Student: The target is a CsbD family protein from Kribbella flavida: MGSWGDRRKERKLIEAIEEAGSQKQKWEGAQKAAREAHGLPGRMTAIKGAADGINRAGRAEKAATKKLEKFYRKQAEKDR

The starting binder is a nanobody: QVQLVESGGGSVQAGGSLRLSCAASGVTSSVYIMGWFRQAPGKQREFVAAILLKTDSTYYADSVKGRFTITRDNAKNTMYLQMDSLKPEDTAVYYCNAREYTRSRGLYDYWGQGTQVTVSS

This is the structural model for those sequences.
Amino acid sequence: MGSWGDRRKERKLIEAIEEAGSQKQKWEGAQKAAREAHGLPGRMTAIKGAADGINRAGRAEKAATKKLEKFYRKQAEKDR
Amino acid sequence: QVQLVESGGGSVQAGGSLRLSCAASGVTSSVYIMGWFRQAPGKQREFVAAILLKTDSTYYADSVKGRFTITRDNAKNTMYLQMDSLKPEDTAVYYCNAREYTRSRGLYDYWGQGTQVTVSS
């Protein structure tokens, strides 16, 4: 189990999940900072932009997780 | 950092059952999958079962599907492999595995020392 090529694909999928999670945390921090910036111009635009970032990162994380599940399901099938 | 210790191996007759345990310590959020592999004499180590820690999804090799069940007890940091309807072909050393990803090391596998399972006809 786990040829060199299979391990590379596994690594890319894990990296995508981890990157998406990191981006989600980044946008969550930006949204918090924007909500706390009372009275500054562009505050509501920044809150909305951060919310959009959170949603994009969340979708990317979910998609990468589904791909990783498919990868392990395929590896669990008959020895290939 | 991660340490894995298998137990529960032994000898049984065909059709019998065994339950393997993998006691884990040092498991962090960087460990994304845990599982069981086995190696029979003269053969390559092969995948048996795994559980993805983020979703609790389980995966089984075709040769064990329907007969083996992987479970996890998070409170005890222990993974189990319930093996039913054992066949002589299941005879092997069974290894617990945990796979970790960090940016600094990339993918890293932790392995236990293994536990022998012998199924007599």

Where do they meet?

Tutor: Mostly along the target's helices, where I14 and Y72 offer hydrophobic surface among charged residues such as R7, E10, E18 and E69. All three binder CDR loops take part, along with some framework. Numbering is sequential along each chain, with no antibody scheme. Every structure and change in binding here is predicted, not measured.

Student: Does Y59R, in CDR2, make the binder less effective in the predictions?

Tutor: Yes, less effective. Binder Y59 rests against target E69, Y72 and R73. The arginine candidate has no reliable pose, so losing that ring's packing is only a plausible cause.

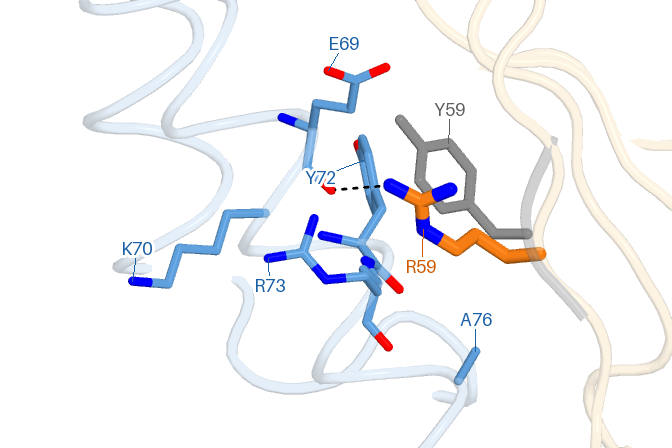
Y59R, with the old side chain gray, the new one orange, and target residues including E69, Y72 and R73 blue. In every panel, a dashed line is a polar contact in that particular model; the text counts only contacts that most of the models share.

Student: Would L107R, in CDR3, be a stronger or a weaker candidate?

Tutor: Weaker, the prediction suggests. Binder L107 lies against target R11. Arginine there may meet charge repulsion, but its placement is too uncertain to tell.

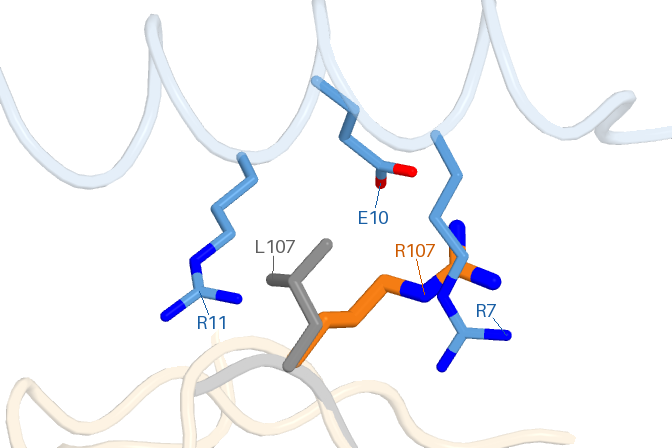
L107R laid onto the earlier pose, with target R7, E10 and R11.

Student: Would Y101H, in CDR3, tighten or loosen the modelled grip?

Tutor: Tighten it greatly. Tyrosine contacts target I14, E15 and E18. Histidine keeps I14 and hydrogen-bonds to E18, while binder L52 gains contact with target Y72. A smaller polar ring may suit this border between hydrophobic and acidic surface. This becomes the working design.

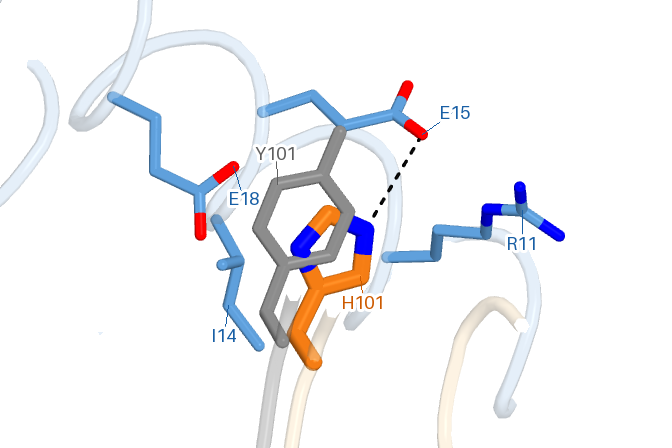
Y101H, with target R11, I14, E15 and E18.

Student: What would you anticipate from R99M, also in CDR3?

Tutor: A large decline in predicted binding. Binder R99 touches target W4 and forms a salt bridge with E10, despite the like charge of R7 nearby. No dependable pose emerges for methionine, but a neutral side chain cannot keep that bridge.

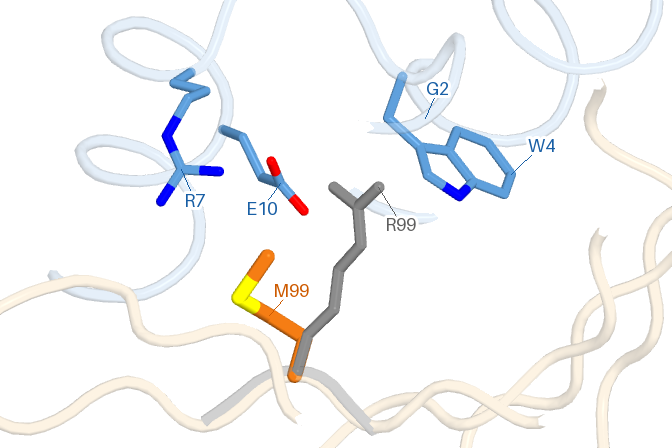
R99M laid onto the earlier pose, with target G2, W4, R7 and E10.

Student: Does Y32K, in CDR1, reduce predicted binding?

Tutor: Yes, sharply. Binder Y32 sits against target I14. The lysine candidate cannot be placed reliably, though a charged chain is probably a poor substitute for a ring on that hydrophobic spot.

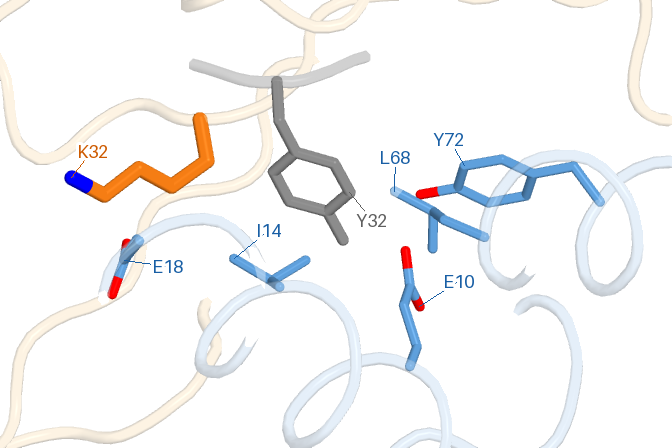
Y32K, with target E10, I14, E18, L68 and Y72.

Student: Would Y32S be stronger or weaker?

Tutor: Much weaker, as computed. Serine only grazes target I14 and Y72, and seems too short to replace the ring's packing on I14.

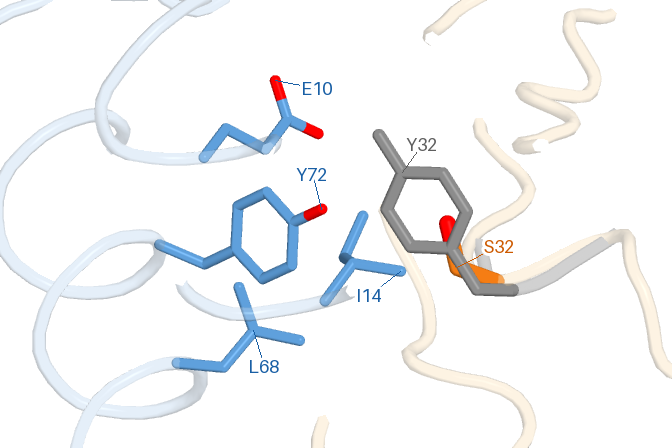
Y32S, with target E10, I14, L68 and Y72.

Student: Would Y32R tighten or loosen the grip?

Tutor: Loosen it greatly, by prediction. Arginine trades packing on target I14 for salt bridges to E15 and E18, and the pose shifts. Binder I33 and L52 now meet I14, with L52 leaving target Y72, and the framework contacts rearrange. New salt bridges apparently do not make up for the lost fit.

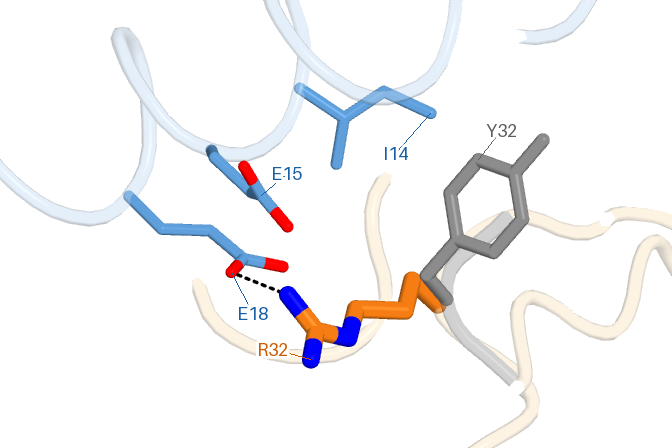
Y32R, with the old binder laid onto the new pose beside target I14, E15 and E18.

Student: What would you expect from T55S, in CDR2?

Tutor: A steep decline in computed binding. Both threonine and serine hydrogen-bond to target E69, so the contacts do not explain it.

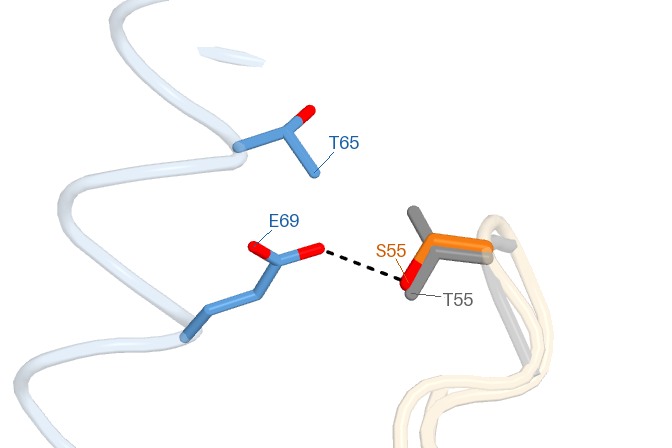
T55S, with target T65 and E69.

Student: Does Y32W render the binder less effective?

Tutor: No, it is predicted to be more effective. Tryptophan keeps target I14 and also reaches I17, E18 and L68. That broader coverage seems to outweigh the contacts lost between binder F37 and target G2, and between binder A50 and R99 and target W4. The swap joins Y101H in the working design.

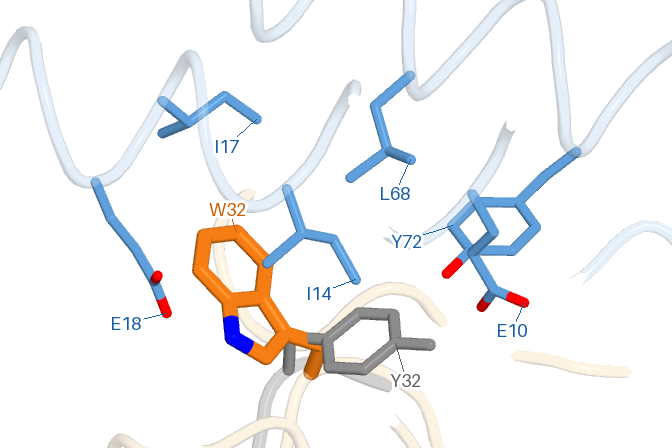
Y32W, with target residues including I14, I17, E18 and L68.

Student: Would I33T, in CDR1, make a stronger or a weaker candidate?

Tutor: Stronger, as modelled. Isoleucine touches target W4 and Y72, while threonine keeps only Y72. Binder A50 regains W4, and binder K54 settles against target E61. Perhaps the smaller side chain lets its neighbours fit better. The working design takes this swap too.

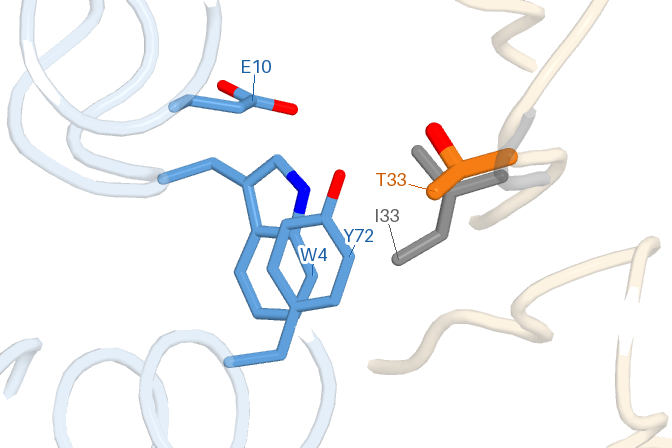
I33T, with target W4, E10 and Y72.

Student: Would R103Q, in CDR3, tighten or loosen the predicted grip?

Tutor: Neither, likely. Arginine only brushes target R11 and glutamine makes no lasting contact, so the position appears peripheral. The working design keeps R103.

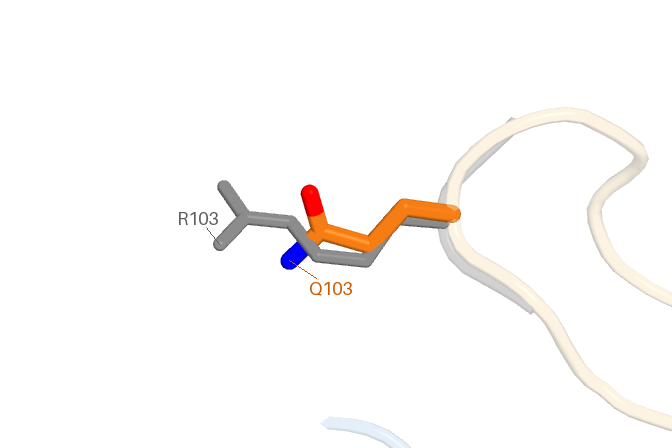
R103Q, with no target residue close enough to draw.

Student: What would you anticipate from Y59R on this working design?

Tutor: A large predicted decline. Tyrosine lies against target W4, E69, Y72 and R73. Arginine keeps Y72 and R73 and hydrogen-bonds to the E69 backbone, but gives up W4 and puts a positive charge beside R73. Lost packing and repulsion may both contribute.

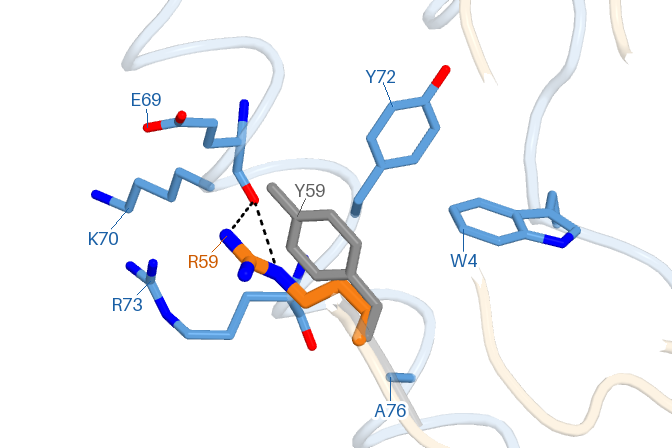
Y59R, with target residues including W4, E69, Y72 and R73.

Student: Does L107R make the working design less effective now?

Tutor: Yes, far less in the prediction. Leucine nestles against target R7, E10 and R11. Arginine preserves a backbone hydrogen bond to R7 and adds a salt bridge to E10, but loses R11 and brings like charge close to R7. Binder H101 also loses its hold on target E15. These costs seem to outweigh the bridge.

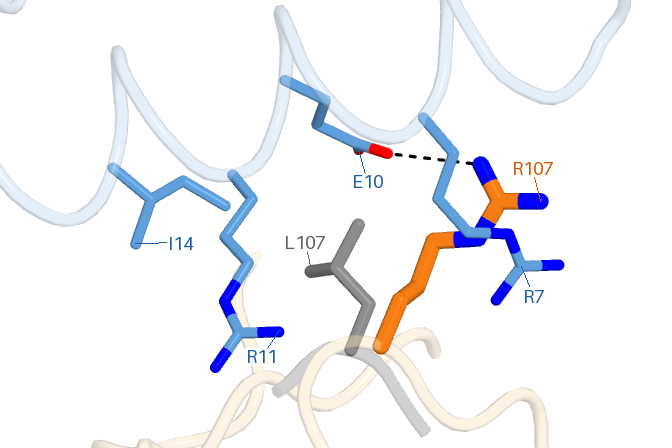
L107R, with target R7, E10, R11 and I14.

Student: Would T33G be stronger or weaker?

Tutor: Much weaker, by prediction. Glycine gives up threonine's contact with target Y72 and scarcely reaches W4, while binder K54 loses packing on target I17 and E61. Trimming isoleucine helps here, but some side chain seems necessary.

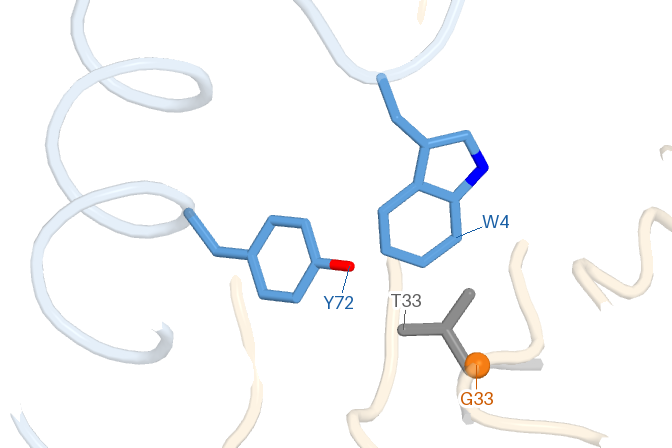
T33G, with target W4 and Y72.

Student: Would A50Y, in CDR2, tighten or loosen the grip?

Tutor: Neither, going by the computed result. Alanine touches target W4, whereas tyrosine meets Y72, and binder R45 and W111 pick up target M1. The exchange appears roughly even, and the working design keeps A50.

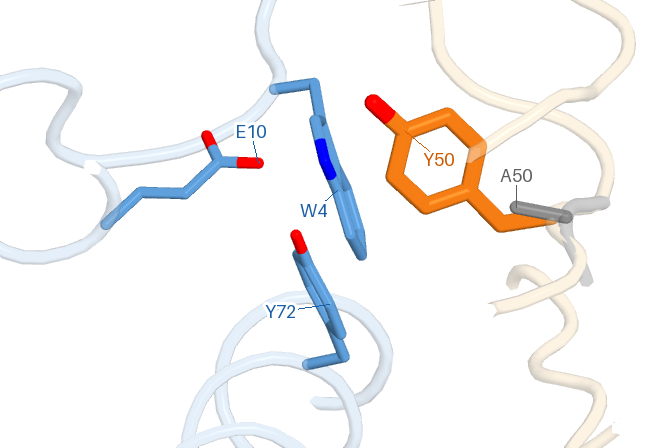
A50Y, with target W4, E10 and Y72.

Student: What outcome would you expect from W32F?

Tutor: A decline in modelled binding. Tryptophan spans target I14, I17, E18 and L68 and hydrogen-bonds to E18. Phenylalanine retains only I14, presumably because its ring is smaller and has no hydrogen-bond donor.

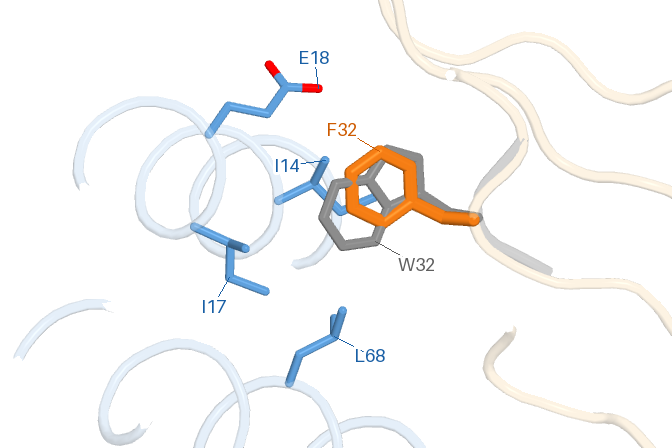
W32F, with target I14, I17, E18 and L68.

Student: Does T55S render this working design less effective?

Tutor: Yes, predicted binding falls. Serine keeps the hydrogen bond to target E69 but not threonine's packing against it, and binder K54 loses target T65. Threonine's methyl group may help seat the loop, although the earlier T55S candidate shows no such contact difference.

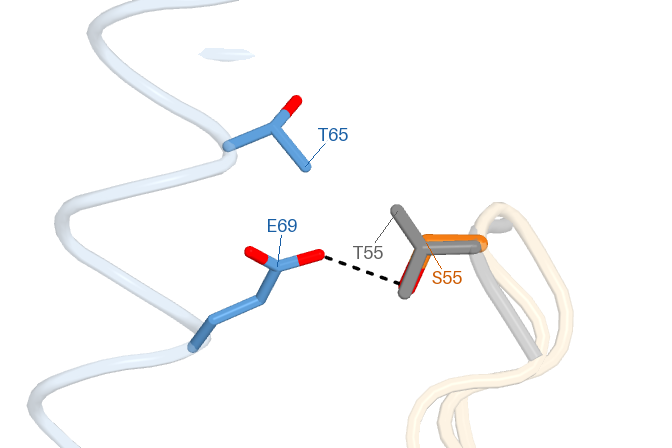
T55S, with target T65 and E69.

Student: Would W32P be a stronger or a weaker candidate?

Tutor: Far weaker, as computed. Of tryptophan's target contacts, proline keeps only I14. Binder T33 gains a hydrogen bond to target Y72, apparently too little to replace the broad ring, and proline may also strain the loop.

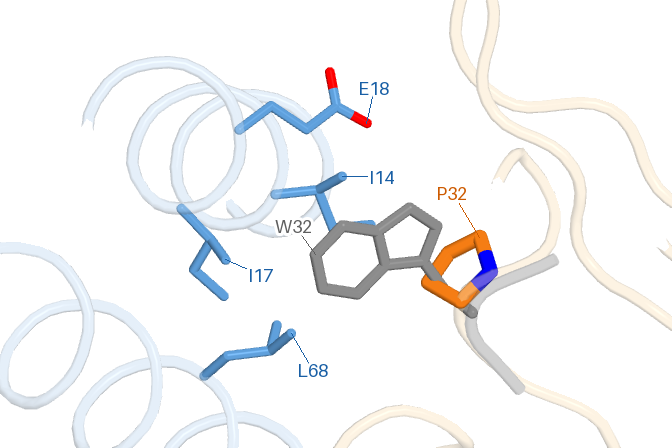
W32P, with target I14, I17, E18 and L68.

Student: Which design comes out best overall?

Tutor: The one carrying Y32W, I33T and Y101H. It is predicted to bind far better than the start, with a confidently modelled interface: QVQLVESGGGSVQAGGSLRLSCAASGVTSSVWTMGWFRQAPGKQREFVAAILLKTDSTYYADSVKGRFTITRDNAKNTMYLQMDSLKPEDTAVYYCNAREHTRSRGLYDYWGQGTQVTVSS

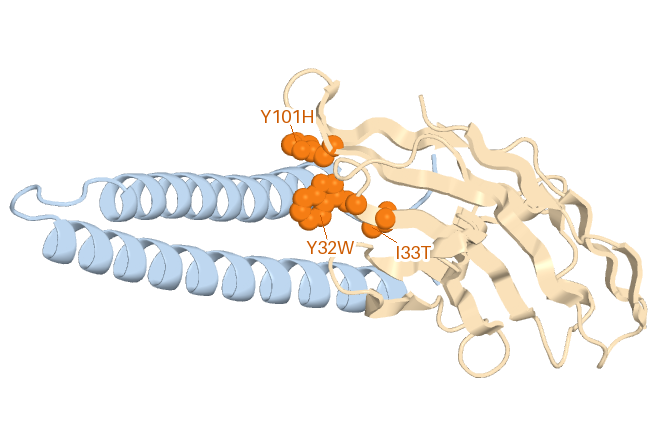
The whole final complex, with the target pale blue, the binder pale orange, and the side chains changed by Y32W, I33T and Y101H as orange spheres.

Student: So what does this target want from a binder?

Tutor: The predictions favor rings that both pack and hydrogen-bond around target I14 and E18: broad tryptophan at binder position 32 and compact histidine at 101. Against target Y72, they favor a modest threonine at 33 and tyrosine at 59.

They also favor keeping binder T55 on target E69, binder R99 paired with target E10, and uncharged binder L107 beside target R7 and R11. Binder F37 and F47 cover target W4, and binder K54 and D109 form salt bridges to target E61 and R7 respectively, though no swap tests those positions. Binder positions 50 and 103 each tolerate the one swap tried.

The predictions argue against shrinking or charging binder position 32, stripping 33 to glycine, trimming 55 to serine, or neutralizing 99 with methionine. They also disfavor arginine at 59 or 107, beside the target's own arginines, even where it offers a new hydrogen bond or salt bridge.